Mutating a nanobody against arsenate reductase

The target is arsenate reductase from Alphaproteobacteria: MITLYGIKTCETCRKATRALEEAGREVTVVDLRKDPPTTAFLEALIAAAPDKALNRSSATWRKLPDEEKARAETDLAGLLRDNPTLIKRPVIMDEDGGLYVGWNAETKFALGP

The starting nanobody, numbered sequentially like the target: QVQLVESGGGSVQAGGSLRLSCAASGKLSKFLWVGWFRQAPGKEREGVAALNRFDDRGYYADSVKGRFTVSLDNAKNTVYLQMNSLKPEDTALYYCAAAGKGSWSSLLRLDVDYWGQGTQVTVSA

Predicted starting complex, target first:
Amino acid sequence: MITLYGIKTCETCRKATRALEEAGREVTVVDLRKDPPTTAFLEALIAAAPDKALNRSSATWRKLPDEEKARAETDLAGLLRDNPTLIKRPVIMDEDGGLYVGWNAETKFALGP
Amino acid sequence: QVQLVESGGGSVQAGGSLRLSCAASGKLSKFLWVGWFRQAPGKEREGVAALNRFDDRGYYADSVKGRFTVSLDNAKNTVYLQMNSLKPEDTALYYCAAAGKGSWSSLLRLDVDYWGQGTQVTVSA
Repeated sequence: MITLYGIKTCETCRKATRALEEAGREVTVVDLRKDPPTTAFLEALIAAAPDKALNRSSATWRKLPDEEKARAETDLAGLLRDNPTLIKRPVIMDEDGGLYVGWNAETKFALGP
Repeated sequence: QVQLVESGGGSVQAGGSLRLSCAASGKLSKFLWVGWFRQAPGKEREGVAALNRFDDRGYYADSVKGRFTVSLDNAKNTVYLQMNSLKPEDTALYYCAAAGKGSWSSLLRLDVDYWGQGTQVTVSA
């Protein structure tokens, strides 16, 4: 059972889910708005993907005041908790506890679609 | 950086129990994996049990399932290994470990960010 963390409106999350299912993988999807992430979840995500956890391409990021943007350096887990749309999506956990961030070549190679 | 210090090792008769502790100088909450490896004389180091902090699940080697339990006390910043129904083949040097990434099946010493010094567990027949 693969667990994919995303939001309902995320096109990349839907593409990733479809690709994994077409490759014969069983996927459960968790909606981060419906099931907000815990601090423990966010700290583990940041530990696994320190350079990728924050989605700097989002409209939410561009609209943040400079003082909130500065939290990316001092309190990234808190910033992501307060602004879940800043979390890089999808976040995928494989059946063996492996954690992958984003639907990119590295993730596709690791998960095999 | 993070220092890991194991305690609780010792000698015990088969069928007995031991509880290993690993105190950390830095926050274990910064790691995806916290857990335990062991190395018996003449054998490769192997994963015993680890807690995945993302899903809060324990992962175990088949040889210890049902006998060992890994847990974390965030307030004490300490990871534990409860070892029950010990067997002579559990005799090994046990290491505390922390890792920022990897899957359970792919955890190797090269993927581990920090190792403890080890604590000896000896199980007599």

All structures and mutation effects here come from computer predictions, not experiments.

1. What does valine in place of the nanobody's Asn52 do? Prediction: The mutation is computed to be unfavorable. It makes a polar site in the CDR2 loop hydrophobic, but neither version has a reliable placement on the target, so contacts cannot explain the result. The starting design remains the template, the best design so far.

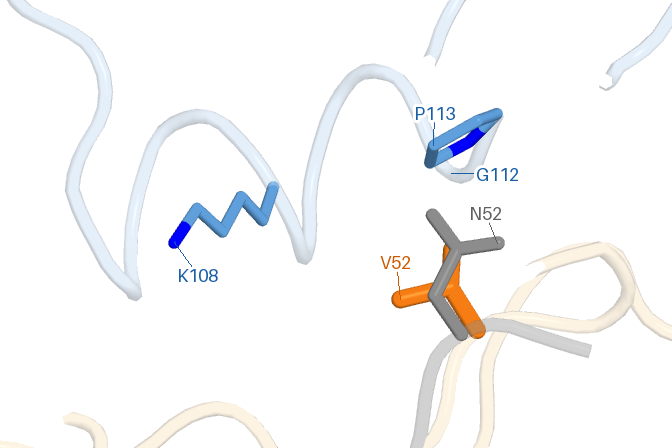
Valine in place of Asn52 near target Lys108, Gly112 and Pro113, with the old binder laid onto the new pose (old side chain gray, new orange, target blue). Dashes in these pictures mark polar contacts in a single prediction; a bond that most other predictions lack is treated as absent in the text.

2. What about valine in place of Leu32, isoleucine in place of Phe54 and glutamine in place of Asp55? Prediction: This mutant is predicted to bind worse and is set aside. It shrinks two hydrophobic side chains and removes a charge, but the binding mode stays uncertain and no single mutation can be blamed.

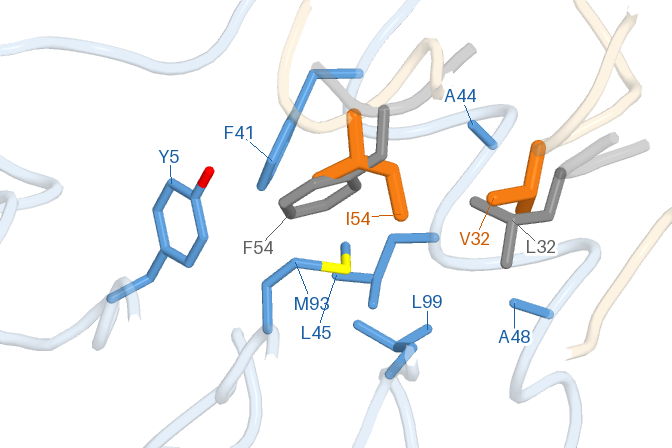
Isoleucine in place of Phe54 and valine in place of Leu32, with target Tyr5, Phe41, Met93 and Leu99.

3. How does serine in place of Lys30, in CDR1, fare? Prediction: The modelled interface improves, and this becomes the template. The nanobody now takes up a credible position, with Ser30 just grazing target Ala47. A small, neutral residue may be easier to accommodate beside this helix than a long, charged one.

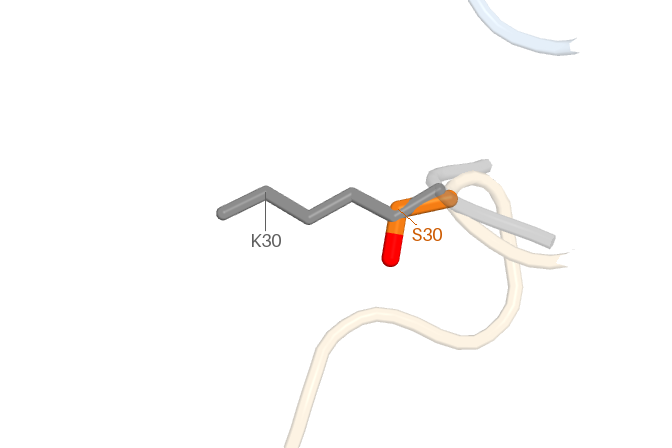
Serine in place of Lys30, with no target residue close enough to draw.

4. What happens with threonine in place of Gly102, in CDR3? Prediction: The mutation is predicted to strengthen binding and is kept. Both residues only brush target Gly97 and Gly98, but the nanobody's neighboring Lys101 gains a salt bridge to target Glu106. Threonine may act indirectly, by restricting a flexible loop.

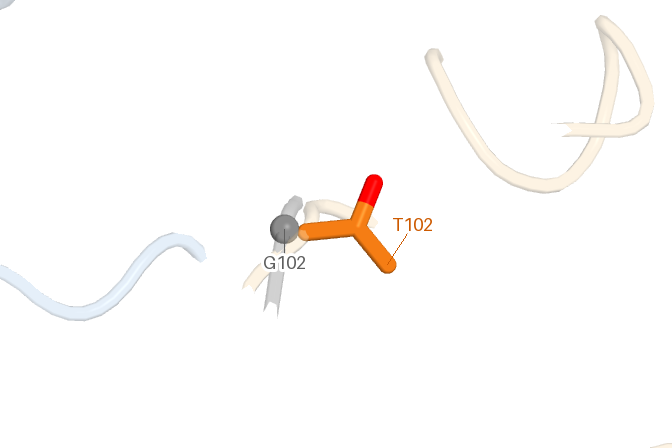
Threonine in place of Gly102, with no target residue near enough to show.

5. And aspartate in place of Phe54, together with asparagine in place of Ser105? Prediction: The modelled interface deteriorates sharply, leaving no dependable pose, and the template stands. Phe54 had rested in a largely hydrophobic patch formed by target Tyr5, Phe41, Ala44, Leu45, Val91, Met93 and Leu99, while Ser105 hydrogen-bonded to target Asp96. Burying a charge in that patch is probably costly, though either mutation could be responsible.

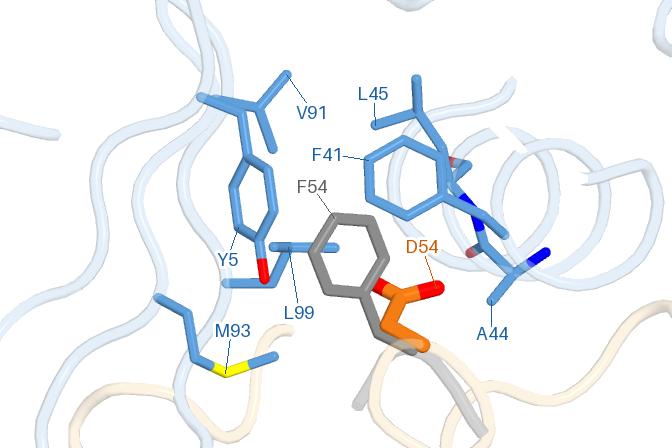
Aspartate in place of Phe54, laid onto the earlier pose, among target Tyr5, Phe41, Met93 and Leu99.

6. What is the effect of tyrosine in place of Lys101? Prediction: It is computed to be unfavorable and is dropped. The tyrosine lies against target Ala48 and Leu99 and hydrogen-bonds to the Leu99 backbone. In exchange, the salt bridge to target Glu106 disappears and the nanobody's Leu32 comes off Leu99. The new contacts bring no net gain here.

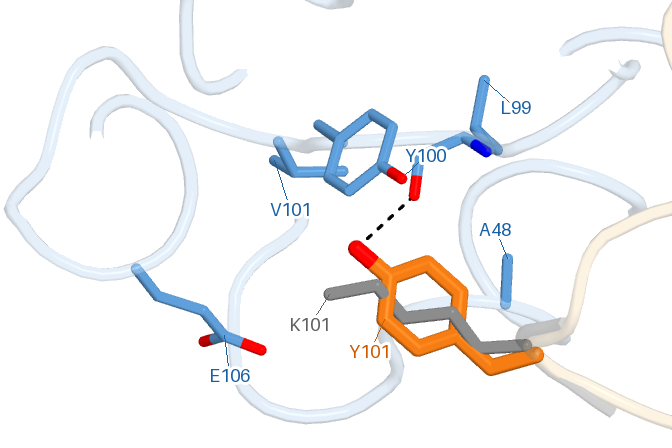
Tyrosine in place of Lys101, with target Ala48, Leu99 and Glu106.

7. Does tyrosine in place of Phe31 matter? Prediction: The modelled interface is about as good as before, so the template keeps phenylalanine. Either ring merely skims target Ala47, which may leave the added hydroxyl little to do. The nanobody's Leu32 loses its packing on target Leu99, at no evident cost.

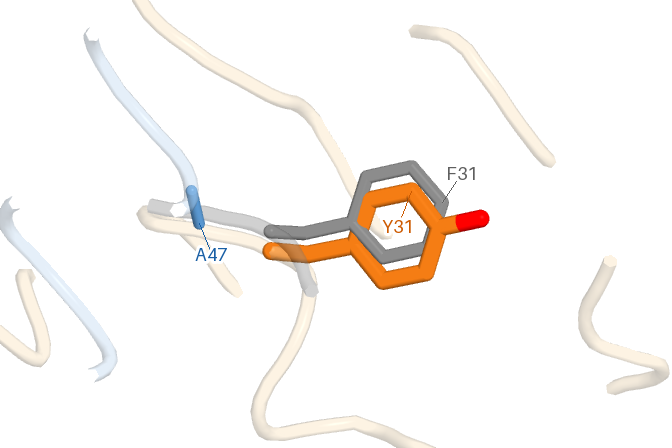
Tyrosine in place of Phe31, beside target Ala47.

8. What does isoleucine in place of Phe54 do alone? Prediction: The mutant is predicted to bind better and becomes the template. Isoleucine covers much the same hydrophobic patch, apart from target Val91, and the nanobody's Asn52 settles against target Met93. The smaller side chain may let CDR2 fit more snugly. The gain comes despite losing the salt bridge from Lys101 to target Glu106.

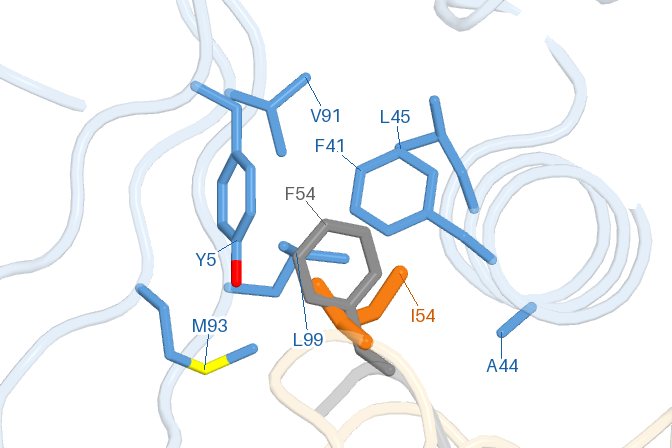
Isoleucine in place of Phe54, with target Tyr5, Phe41, Val91, Met93 and Leu99.

9. How does tyrosine in place of Lys101 fare on this template? Prediction: It is predicted to weaken binding greatly and is not kept. Lysine was packing on target Ala48; tyrosine adds packing and a backbone hydrogen bond at target Leu99, and the nanobody's Ser29 gains a hydrogen bond to target Glu43. With no salt bridge left to lose, these contacts do not explain the drop.

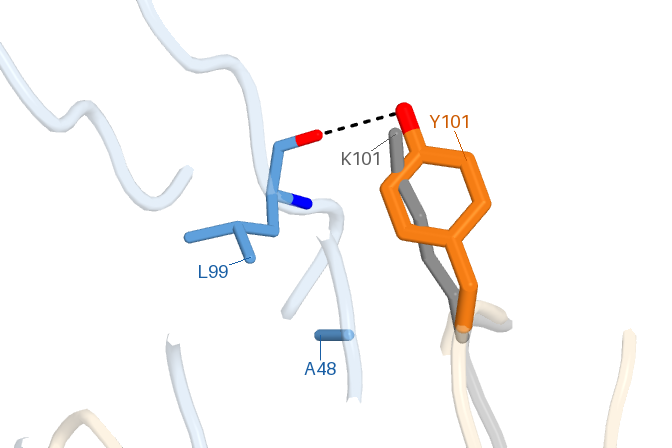
Tyrosine in place of Lys101, next to target Ala48 and Leu99.

10. What about proline in place of Leu32, in CDR1? Prediction: The modelled interface deteriorates, and leucine stays. Leu32 had no consistent contact, whereas proline meets target Ala48 and the nanobody's Lys101 reaches target Leu99. In CDR2, however, Asn52 leaves target Met93 and Ile54 leaves target Tyr5. Proline's rigid backbone may shift how the loops sit together.

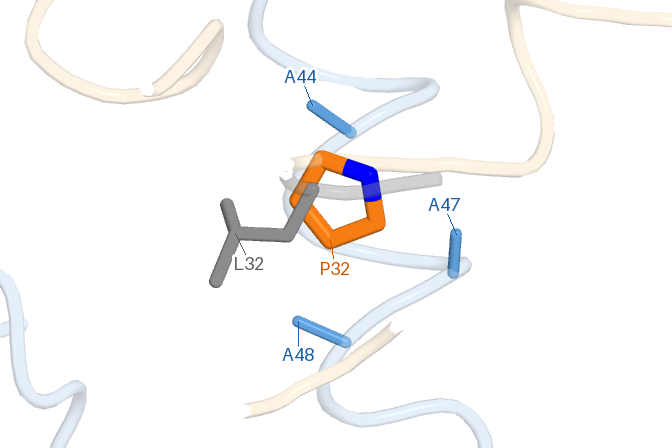
Proline in place of Leu32, with target Ala44, Ala47 and Ala48.

11. What follows from leucine in place of Tyr59, in CDR2? Prediction: This mutant is predicted to bind far worse and is discarded. Tyr59 had lain against target Gly97, and without it the nanobody has no trustworthy placement. A flat ring probably suits the exposed backbone at a glycine better than a shorter, branched side chain does.

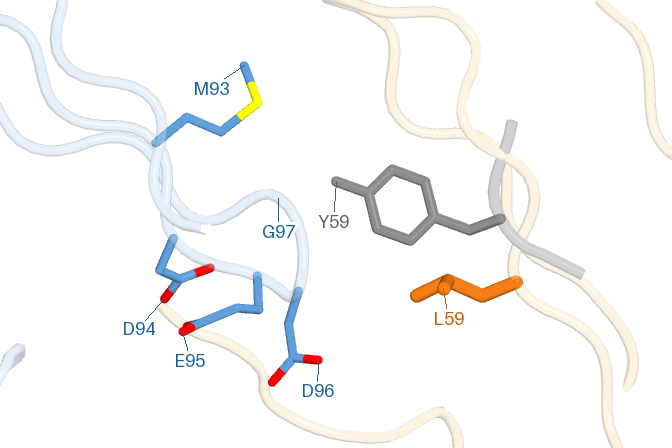
Leucine in place of Tyr59, with the target segment from Met93 to Gly97.

12. How about threonine in place of Ser103, in CDR3? Prediction: The mutation is computed to be favorable and joins the template. Threonine preserves serine's hydrogen bond and packing with target Asp96, and its extra methyl group may steady the loop. Elsewhere, the nanobody's Lys101 gains packing on target Leu99, while Asn52 loses it on target Met93.

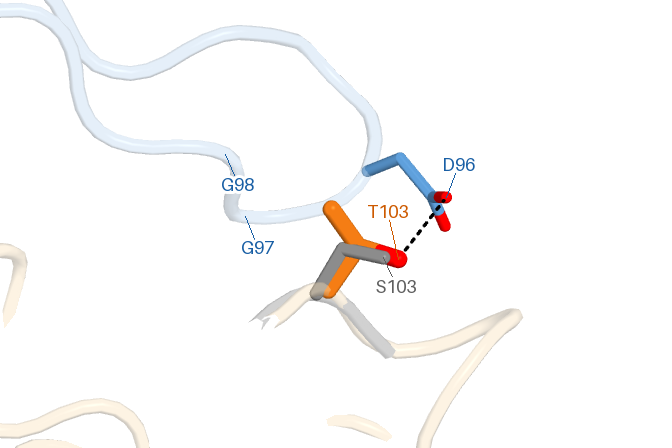
Threonine in place of Ser103, with target Asp96, Gly97 and Gly98.

13. What do tyrosine in place of Phe31 and asparagine in place of Arg53 do together? Prediction: The pair is predicted to strengthen binding, and both are carried forward. Tyr31 picks up a faint contact with target Ala44, while Asn53, like arginine, only grazes target Ala40, Phe41 and Ala44. The nanobody's Lys27 now packs on target Glu43, and Ser29 meets target Ala40 and hydrogen-bonds to Glu43, though Lys101 leaves target Leu99. Tyr31 alone was neutral earlier, which hints at a role for Asn53, but the template has since changed.

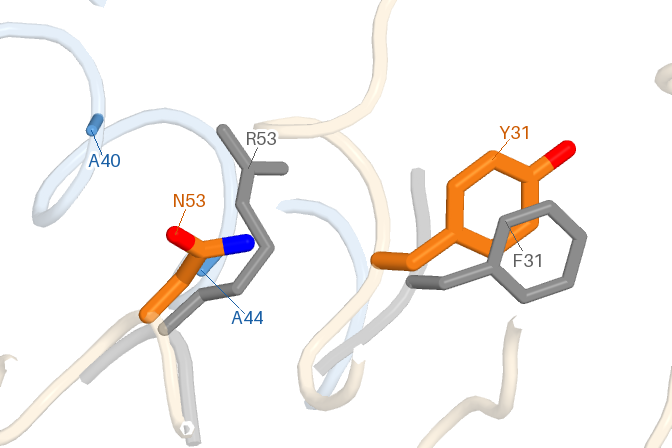
Asparagine in place of Arg53 and tyrosine in place of Phe31, with target Ala40 and Ala44.

14. What happens with glycine in place of Ser105? Prediction: The mutation is computed to be strongly unfavorable, so serine stays. Ser105 had hydrogen-bonded to target Asp96 through both backbone and side chain; with glycine, the whole pose becomes uncertain. Together with the asparagine in mutant 5, this suggests that serine's short, hydroxyl-bearing side chain is a particular fit here.

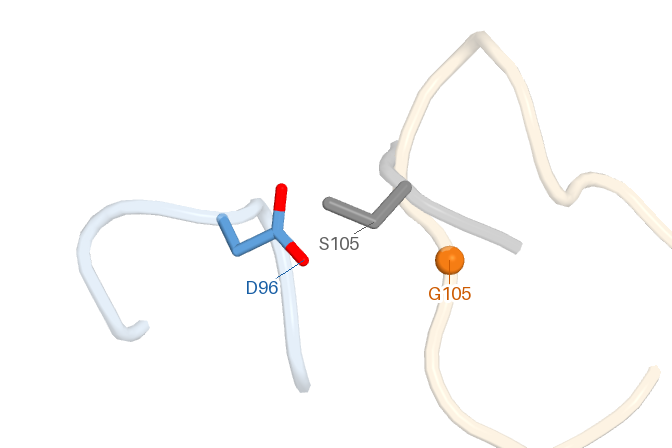
Glycine in place of Ser105, laid onto the earlier pose, beside target Asp96.

15. What about proline in place of Leu32, leucine in place of Asp55 and tyrosine in place of Lys101? Prediction: The modelled interface improves, making this the template. Leu32 and Lys101 were only loosely in touch with the target. Now Pro32 packs on target Glu43, and Tyr101 spans target Ala44, Ala47, Ala48, Gly98 and Leu99, hydrogen-bonding to the Leu99 backbone. Leu55 keeps aspartate's contact with target Met93, probably a better partner for an uncharged side chain, and adds target Thr3.

The nanobody's Ser30 also reaches target Thr39, Ile54 reaches target Ala40, and Tyr59 hydrogen-bonds to the backbone of target Glu95. Meanwhile Lys27 loses its packing and salt bridge with Glu43, and Ser29 leaves Ala40. Pro32 and Tyr101 were each unfavorable alone on earlier templates, so context seems to matter, and no single mutation can take the credit.

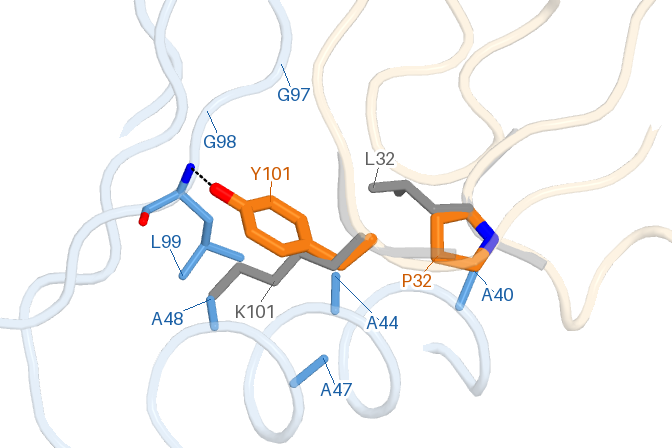
Tyrosine in place of Lys101 and proline in place of Leu32, with target Ala44, Ala47, Ala48 and Leu99 and the old binder laid onto the new pose.

16. How do methionine in place of Ile54 and isoleucine in place of Thr103 fare? Prediction: The mutant is predicted to bind much worse and is not adopted. Ile54 had packed on target Ala40, Phe41 and Met93, and Thr103 on target Asp96; now no convincing pose emerges. Methionine is more flexible, and isoleucine puts a purely hydrophobic group beside a carboxylate. Either could be the cause.

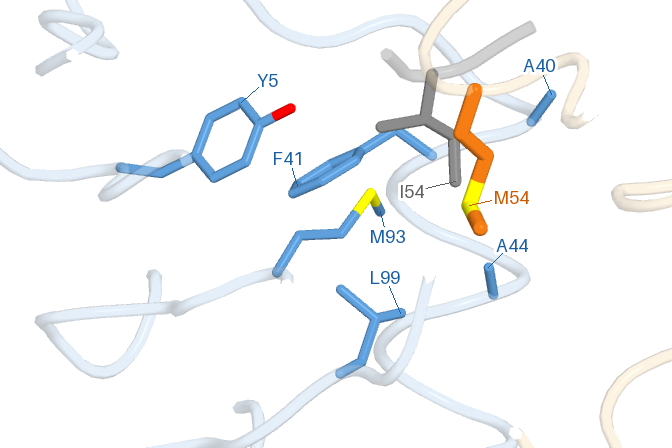
Methionine in place of Ile54, with target Ala40, Phe41 and Met93.

The best design is mutant 15, which has a confidently modelled interface and is predicted to bind far better than the starting nanobody. It carries Ser30, Tyr31, Pro32, Asn53, Ile54, Leu55, Tyr101, Thr102 and Thr103.

Its sequence: QVQLVESGGGSVQAGGSLRLSCAASGKLSSYPWVGWFRQAPGKEREGVAALNNILDRGYYADSVKGRFTVSLDNAKNTVYLQMNSLKPEDTALYYCAAAGYTTWSSLLRLDVDYWGQGTQVTVSA

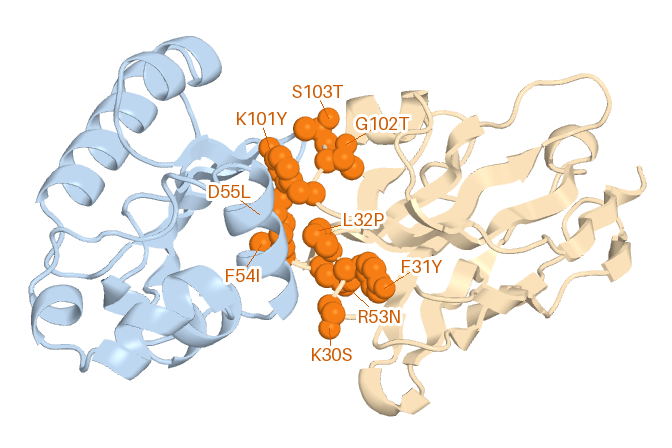
The final complex, with the target pale blue, the nanobody pale orange and side chains that differ from the start as orange spheres.

For this target, the predictions favor hydrophobic packing around Phe41 and Met93, supplied by isoleucine at nanobody position 54 and, in the final combination, leucine at 55. They also favor holding the target's loop around Asp96. The nanobody's Thr103 packs on Asp96, Trp104 makes a backbone-to-backbone hydrogen bond with it, and Ser105 bonds through both backbone and hydroxyl. The nanobody's Tyr59 bonds to the adjacent Glu95 backbone.

Along the target's helix, the predictions favor a small serine at nanobody position 30. Pro32 and Tyr101 extend the contact there, but are favored only as a set with Leu55 on the later template. Avoid replacing the nanobody's Tyr59 with leucine or Ser105 with glycine, and be wary of a charge at 54 or losing the hydroxyl at 103, although those two were tried only alongside other mutations.